The target is a putative DNA-binding protein of the MmcQ/YjbR family, from Actinomadura.

Target sequence: MKPETVAQHCLSLPDGTEDFPFGPQPAVYKTGGKIFALLAEDADPPRVSLKLPPDEVEALKAQYPATVLPGYHLNKRHWVTVLLEGDLDDEEILTLIDASHETVIQAIPKTRRPPSAR

Starting minibinder: SEAAKAYREDLKVTIREDLATAQALLEEYRRTGDPEALLDAQIVAAVAADDHGQLVDAAKEKSDREFIERMRPKIEKLRREIREAVRAAQ

Co-folded model of the target and the binder:
């Protein structure tokens, strides 16, 4: 999967924004001011770190151990790193990005959620 | 509710863990000069600050607000130290 496709998808989600606070990489994607994805396009292979419910984190790592890795230095209960070249297809990766965005949105108080979220 | 309280308590654990990780990465950078350790310290500290903000949004009890205020200067101090290290490396 191309890193550009990940970036476009993150930006297509409700109130998705992109920033580069640390230099050229990683790209940081937020919704409602909260981080839901970190894209390391210059890594080999390119990869995206996503915030997901702990049960889903454990299930994904167990099911796809060569493609879904523990969050690199990030909290391993809440973060995975997904290689964009591996045994997940594009639609599966996009679904995980959606799940990460939803996870972060559900943590935001209703009065601060993006109006288009759900 | 019980789920909402569990969420806030998990955030507190997560903030402490992320702050400790970012501090350790900054110390590794100071010892080794490895630019990747400094980049990773920046990332993890930013995630800790993000989690702190999520707790601010979710806070309901006095103990939540006490945690928030206790951790705020620690996160701010670490991020300042990281910025100083980044500037010195440029």
């Amino acid at each position: 999967m191309k890193p550009e496709t990940v970036a476009q998808h993150c930006l297509s989600l409700p109130d998705g924004t992109e920033d580069f606070p640390f230099g050229p990489q990683p790209a940081v994607y937020k919704t409602g001011g909260k981080i839901f994805a970190l894209l390391a396009e210059d890594a080999d292979p390119p990869r995206v770190s996503l915030k997901l419910p702990p049960d889903e984190v454990e299930a994904l790592k167990a099911q796809y151990p060569a493609t879904v890795l523990p969050g690199y230095h990030l909290n391993k209960r809440h973060w995975v790193t997904v290689l964009l070249e591996g045994d997940l297809d594009d639609e599966e990766i996009l679904t995980l990005i959606d799940a990460s965005h939803e996870t972060v949105i559900q943590a935001i108080p209703k009065t601060r959620r993006p109006p288009s979220a759900r | 509710s019980e789920a909402a309280k569990a969420y806030r308590e998990d955030l507190k654990v997560t903030i402490r863990e992320d702050l400790a990780t970012a501090q350790a990465l900054l110390e590794e950078y100071r010892r080794t000069g490895d630019p990747e350790a400094l980049l990773d310290a920046q990332i993890v500290a930013a995630v800790a600050a993000d989690d702190h903000g999520q707790l601010v949004d979710a806070a309901k009890e006095k103990s939540d607000r006490e945690f928030i205020e206790r951790m705020r200067p620690k996160i701010e101090k670490l991020r300042r130290e990281i910025r100083e290290a980044v500037r010195a490396a440029q």

Every structure and every change in binding described here comes from computation, and none has been measured.

We begin with D10N+L39V, taking the starting minibinder as our baseline. D10, on the binder's first helix, forms a salt bridge with target R77 and a hydrogen bond to H78, while L39, on its second helix, rests against target F22. The pair is predicted to impair binding severely. N10 only grazes the target, V39 loses F22, and binder T14 drops its hydrogen bond to R77. Either the missing charge or the shorter hydrophobic side chain could be responsible.

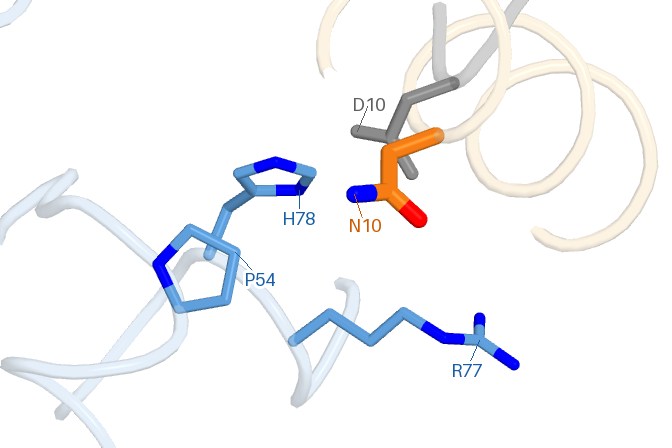
D10N beside target P54, R77 and H78, with the old side chain in gray, the new one in orange and target residues in blue. These views use one predicted model apiece and draw its polar contacts as dashes; the discussion ignores those that don't recur across predictions.

Next is L25I+L39Y, replacing leucines that lie against target H73 and F22, respectively. This too is predicted to impair binding greatly. I25 still meets H73, but Y39 sits against target Q25 instead of F22. The large ring may fit poorly where leucine did, though we cannot separate the mutations.

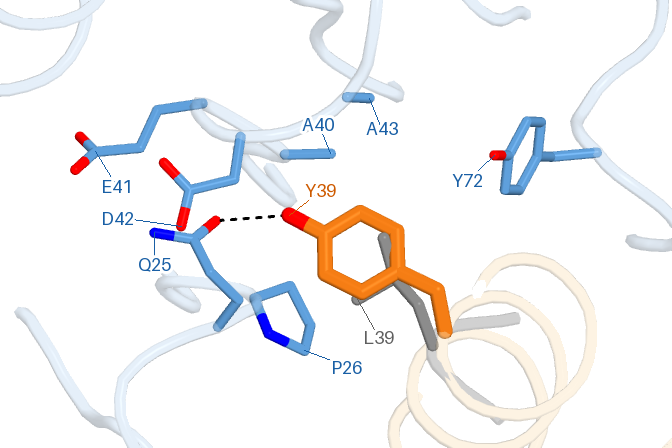
L39Y, with the old binder laid onto the new pose, among target Q25, P26, A40, E41, D42, A43 and Y72.

In V13N+D18N, both old residues are peripheral: V13 brushes target R77, and D18 brushes target N75. The prediction is impaired binding. N13 has no lasting contact, although N18 gains a hydrogen bond to the backbone of N75 and binder T21 settles against target H73. These contacts do not explain the loss; perhaps the asparagines make the helix less stable.

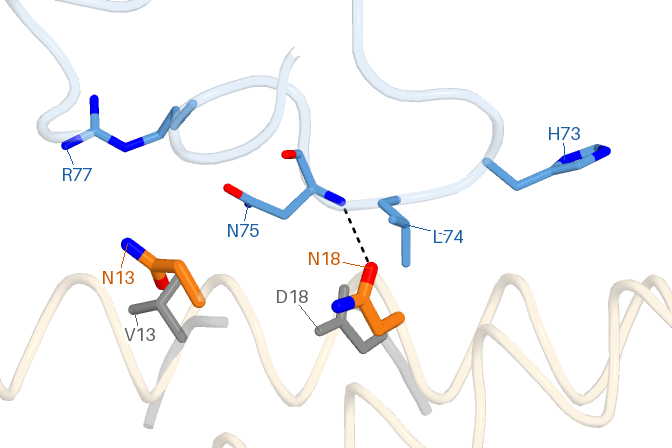
D18N and V13N near target H73, L74, N75 and R77.

T21N changes a threonine that only just reaches target H73. Predicted binding is about the same, so the baseline stays. N21 makes a hydrogen bond to the backbone of H73, which may do little more than repay the cost of shedding water.

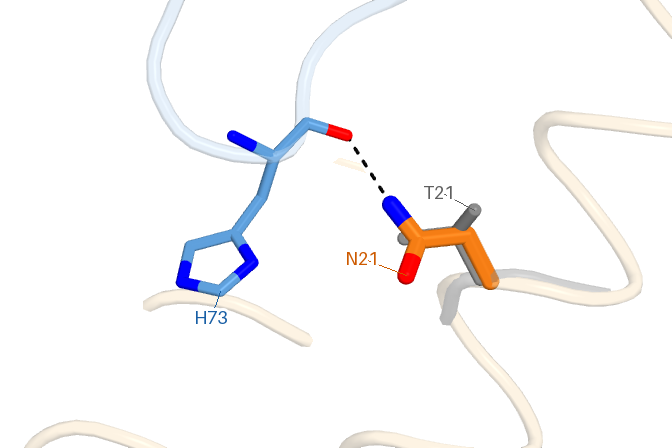
T21N next to target H73.

D10R reverses the charge of the aspartate held by target R77 and H78. It is predicted to impair binding. R10 finds no stable partner, binder T14 loses its bond to R77, and binder L39 and D40 lose their packing against the target. Repulsion between the arginines is a likely cause.

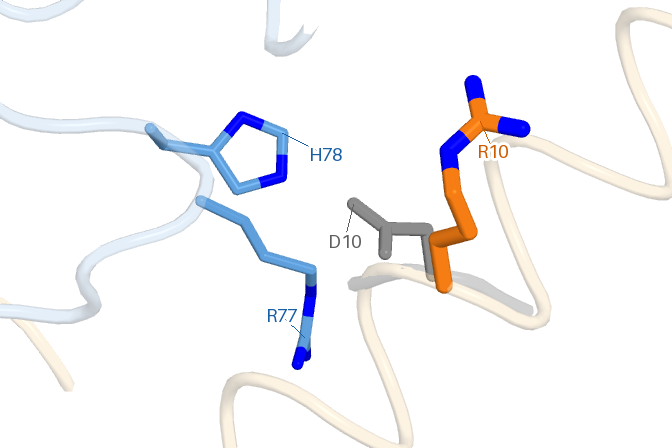
D10R with target R77 and H78.

Now take D40E, on the second helix, where the aspartate leans on target H73 and hydrogen-bonds to it. The mutation leaves predicted binding essentially unchanged and is not kept. E40 gives up the hydrogen bond but lies against both Y72 and H73 of the target, apparently an even trade.

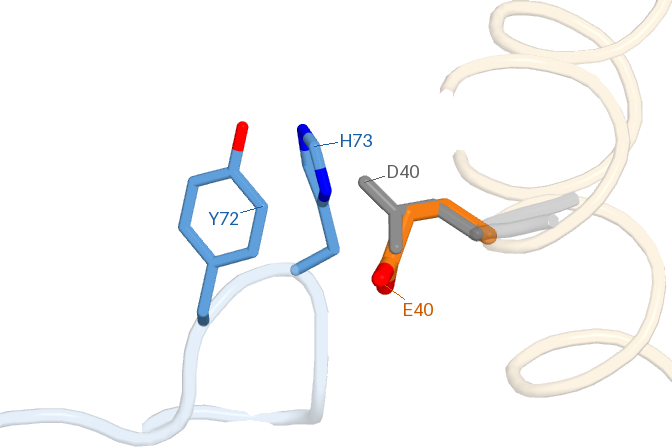
D40E beside target Y72 and H73.

H52F replaces a second-helix histidine that has no regular contact with the target. Little change in binding is predicted, and the histidine stays. F52 does not engage the target either, so its hydrophobic ring presumably adds nothing to the interface.

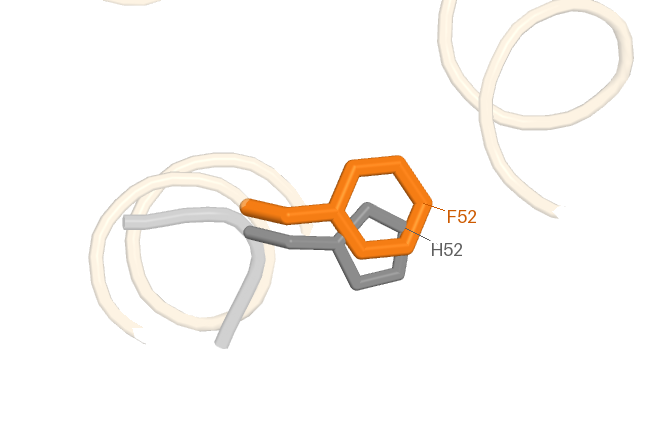
H52F, with no target residue near enough to draw.

L39G removes the side chain that rests on target F22. We find that it is predicted to impair binding. Glycine leaves that contact empty, suggesting that covering the aromatic ring matters, though its flexibility may also loosen the helix.

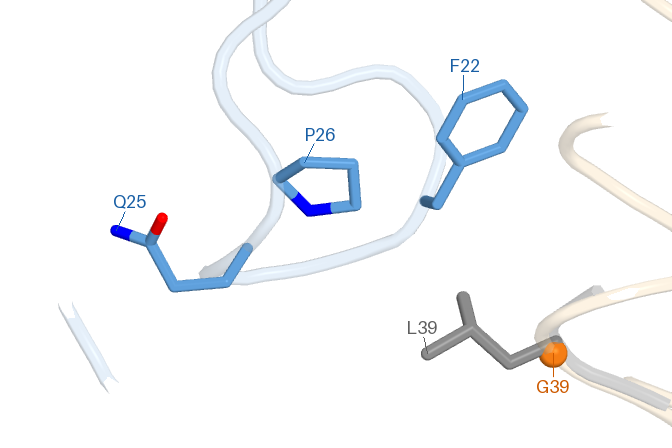
L39G near target F22, Q25 and P26.

With L25D, an acid replaces the leucine lying against target H73. Binding is predicted to be impaired. D25 hardly reaches the histidine, and binder V44 loses touch with it too. This side of H73 seems to prefer nonpolar cover to a short, charged side chain.

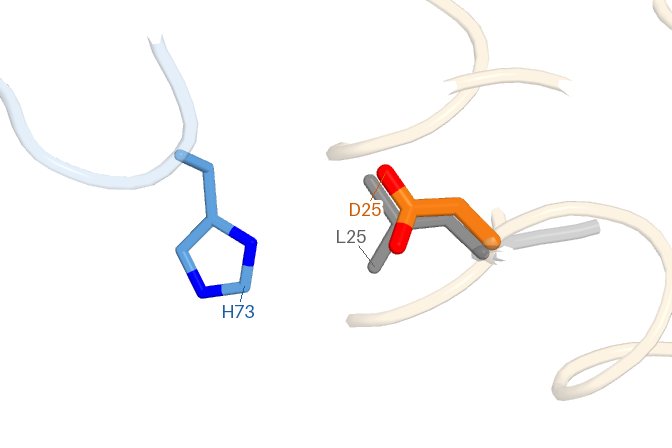
L25D beside target H73.

T21N+Q54N revisits the threonine at the edge of target H73 and shortens a glutamine that lies along target K34 and hydrogen-bonds to K51. Together they are predicted to improve binding, and this design becomes the baseline. N21 again bonds to the H73 backbone, and N54 directs its hydrogen bond to K34. Binder L39 picks up target P26, while binder A46 and D50 lose their packing on F22 and I35, respectively. Since T21N alone was neutral, Q54N appears to make the difference, possibly in cooperation with it.

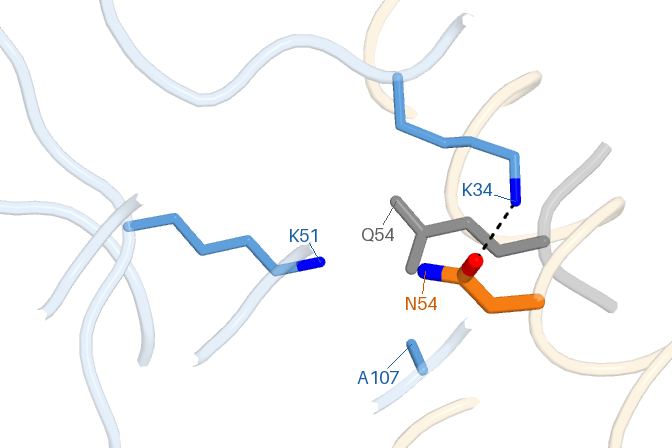
Q54N among target K34, K51 and A107.

On this baseline, D10R again replaces the partner of target R77 and H78. Here it is predicted to impair binding sharply. R10 merely skims H78, and binder T14 loses its hydrogen bonds to R77 and H78, despite some gains along the second helix. A positive charge probably unsettles the whole polar network around R77.

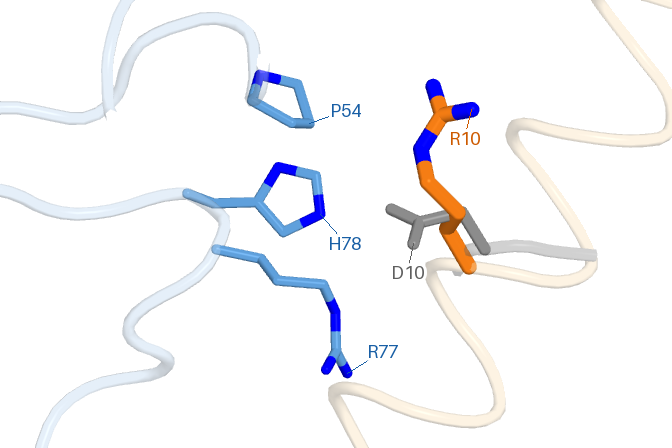
D10R near target P54, R77 and H78.

V13Y puts a large ring in place of the valine that grazes target R77. The mutation is predicted to impair binding. Y13 makes no sustained contact, and binder T14 and E17 lose hydrogen bonds to the target loop from N75 to H78, although binder D18 gains one. The tyrosine may act indirectly, by shifting how its neighbors meet the loop.

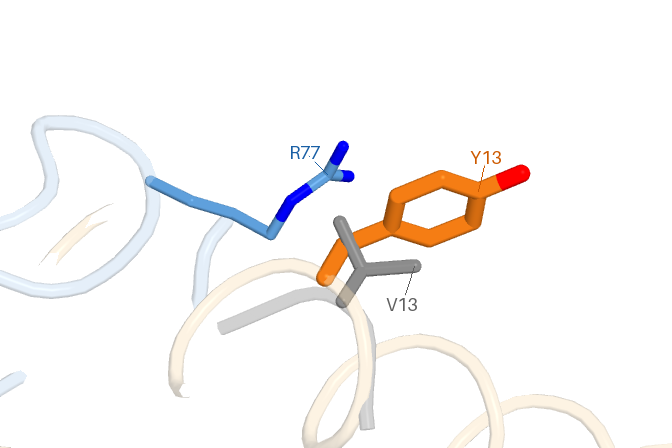
V13Y beside target R77.

Consider V47G+D57Q. V47 nestles against target L74 and W79, while D57 forms salt bridges with target K34 and R112 and touches P109. The combination is predicted to impair binding heavily. G47 loses the hydrophobic patch, Q57 only rests against R112, and binder D50 and N54 lose their hydrogen bonds to the target. New contacts from binder Y7 and E36 evidently do not compensate. Both lost packing and lost charge are plausible causes.

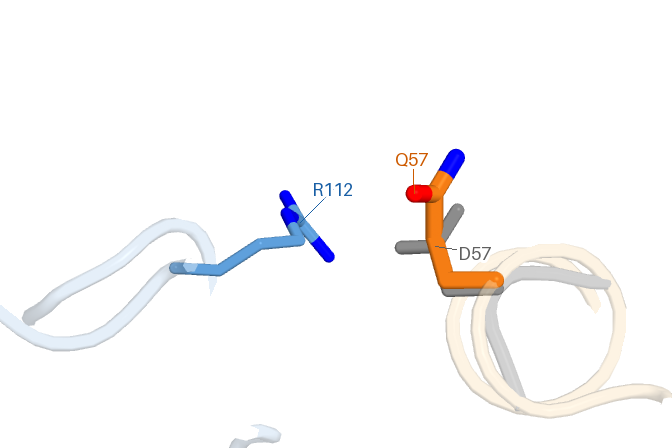
D57Q and target R112, with the old binder laid onto the new pose.

In V13M+E17L, the valine lightly touches target R77, whereas the glutamate forms a salt bridge with it and a hydrogen bond to target N75. A large impairment of binding is predicted. M13 now lies along R77 and binder D18 engages N75, but L17 has no steady partner and binder T14 loses its hydrogen bonds. Nonpolar contact seems a poor substitute for the charged network, though neither mutation appears alone.

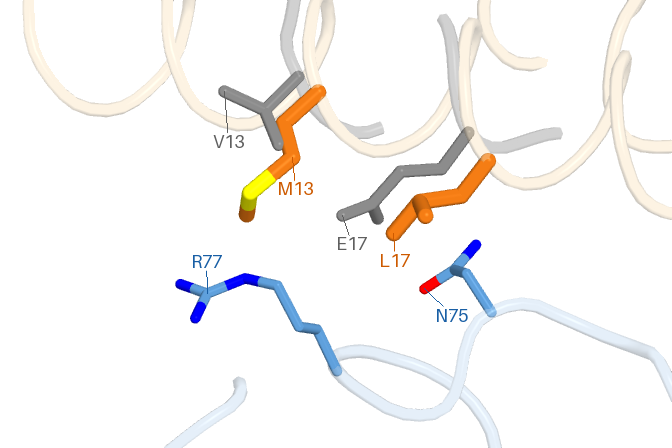
E17L and V13M with target N75 and R77.

P73E takes us to the binder's third helix and a proline with no persistent target contact. It is predicted to improve binding, and it joins the baseline. E73 also stays clear of the target, so contacts offer no explanation. Removing a proline may steady the helix, or the added negative charge may suit this basic site from a distance.

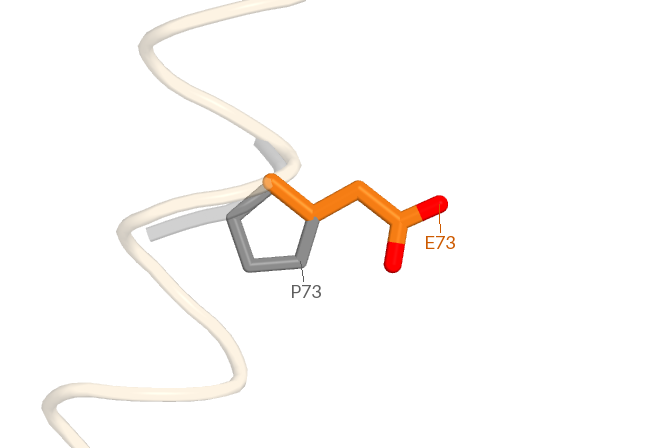
P73E, with no target residue close enough to show.

Then comes T14Q+N54D. T14 touches target N75 and hydrogen-bonds to R77 and H78, and N54 bonds to target K34. This design is predicted to impair binding. D54 gains salt bridges with target K34 and K51, and Q14 keeps N75 and H78, but its bond to R77 is gone and binder E17 loses its bonds to N75 and R77. Disruption at that loop may outweigh the new ion pairs.

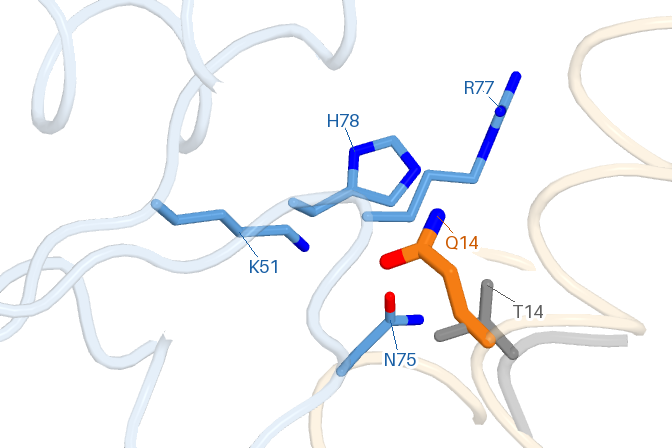
T14Q with target K51, N75, R77 and H78.

D40G+E69A removes the aspartate bonded to target H73, along with a third-helix glutamate that makes no steady contact. The prediction is improved binding, so both mutations enter the baseline. G40 scarcely meets H73 and A69 remains off the interface, but binder E36 now hydrogen-bonds to target Y72, and binder I43 reaches target L38 and L74. Less bulk at position 40 may let the helix settle closer, and alanine may stabilize the third helix; the credit cannot be divided.

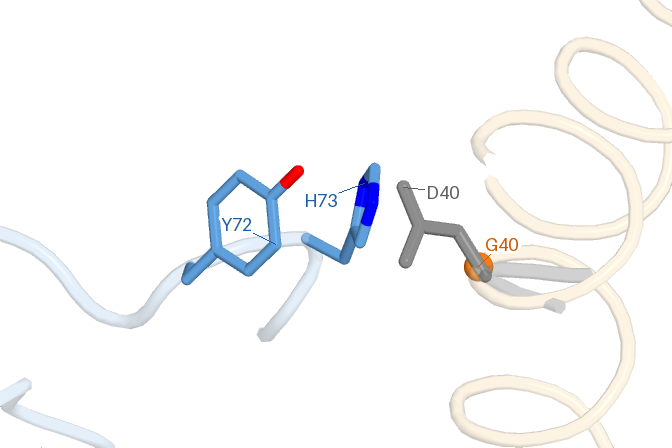
D40G beside target Y72 and H73.

E36M+N54W replaces residues that hydrogen-bond to target Y72 and K34, respectively. These mutations are predicted to impair binding substantially. M36 lets go of Y72, while W54 spreads over target K34, V104, A107 and I108. Elsewhere, binder A46 and D50 regain packing, but N21, L39 and I43 lose contacts. The bulky ring may shift the binder, and the missing hydrogen bonds may add to the cost.

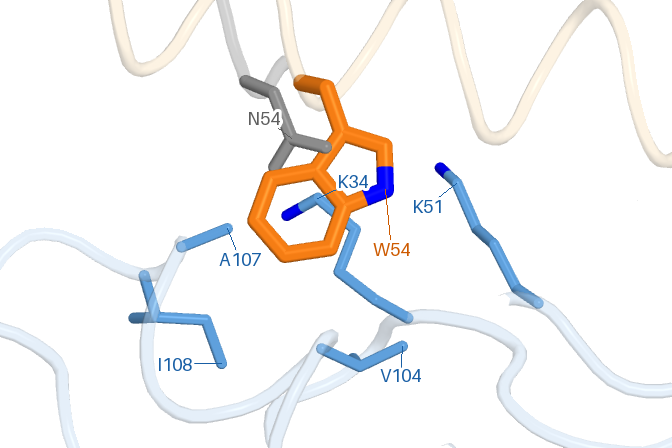
N54W among target K34, K51, V104, A107 and I108.

In Y7F+E76R, the first-helix tyrosine just brushes target A107, and the third-helix glutamate has no lasting contact. Predicted binding hardly moves, and the baseline stands. F7 sits against A107 and R76 stays off the target, while binder N54 loses its packing and D57 its salt bridge at target K34. The gains and losses may cancel.

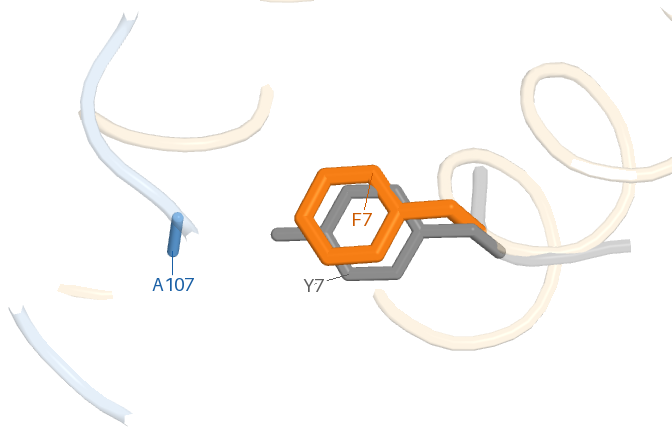
Y7F next to target A107.

The best design overall therefore carries T21N+D40G+Q54N+E69A+P73E. Together these are predicted to improve binding greatly over the start, with a confidently modelled interface.

Final sequence: SEAAKAYREDLKVTIREDLANAQALLEEYRRTGDPEALLGAQIVAAVAADDHGNLVDAAKEKSDREFIARMREKIEKLRREIREAVRAAQ

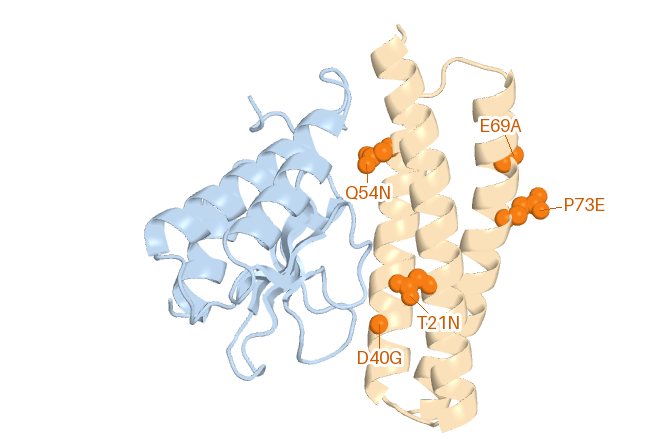
The whole final complex, with the target pale blue, the binder pale orange and side chains that differ from the start as orange spheres.

So what does this target want? On the binder's first helix, the predictions favor acids at positions 10 and 17 with threonine at 14, forming a polar network with target N75, R77 and H78. Farther along, binder N21 bonds to the backbone of target H73, and leucine at 25 gives that residue nonpolar cover.

On the second helix, they favor a hydrophobic center, with binder L39, I43 and V47 spanning target F22, P26, L38, L74 and W79. Beyond it, binder D50, D51 and D57 face the basic target residues K34, K51 and R112, although none of these acids is tested alone. A small neutral amide suits binder position 54. Glycine at 40 is favored in company with alanine at 69, a setting in which binder E36 reaches target Y72. Away from the interface, glutamate is preferred to proline at binder position 73.

The predictions argue against a positive charge at binder position 10, an acid at 25, stripping the side chain from 39, or a bulky ring at 13. They also disfavor designs that trade polar partners at 17, or at 36 and 54, for hydrophobic ones. Above all, they favor keeping the network around target R77 intact, since every design that breaks it fares worse, whatever contacts it gains.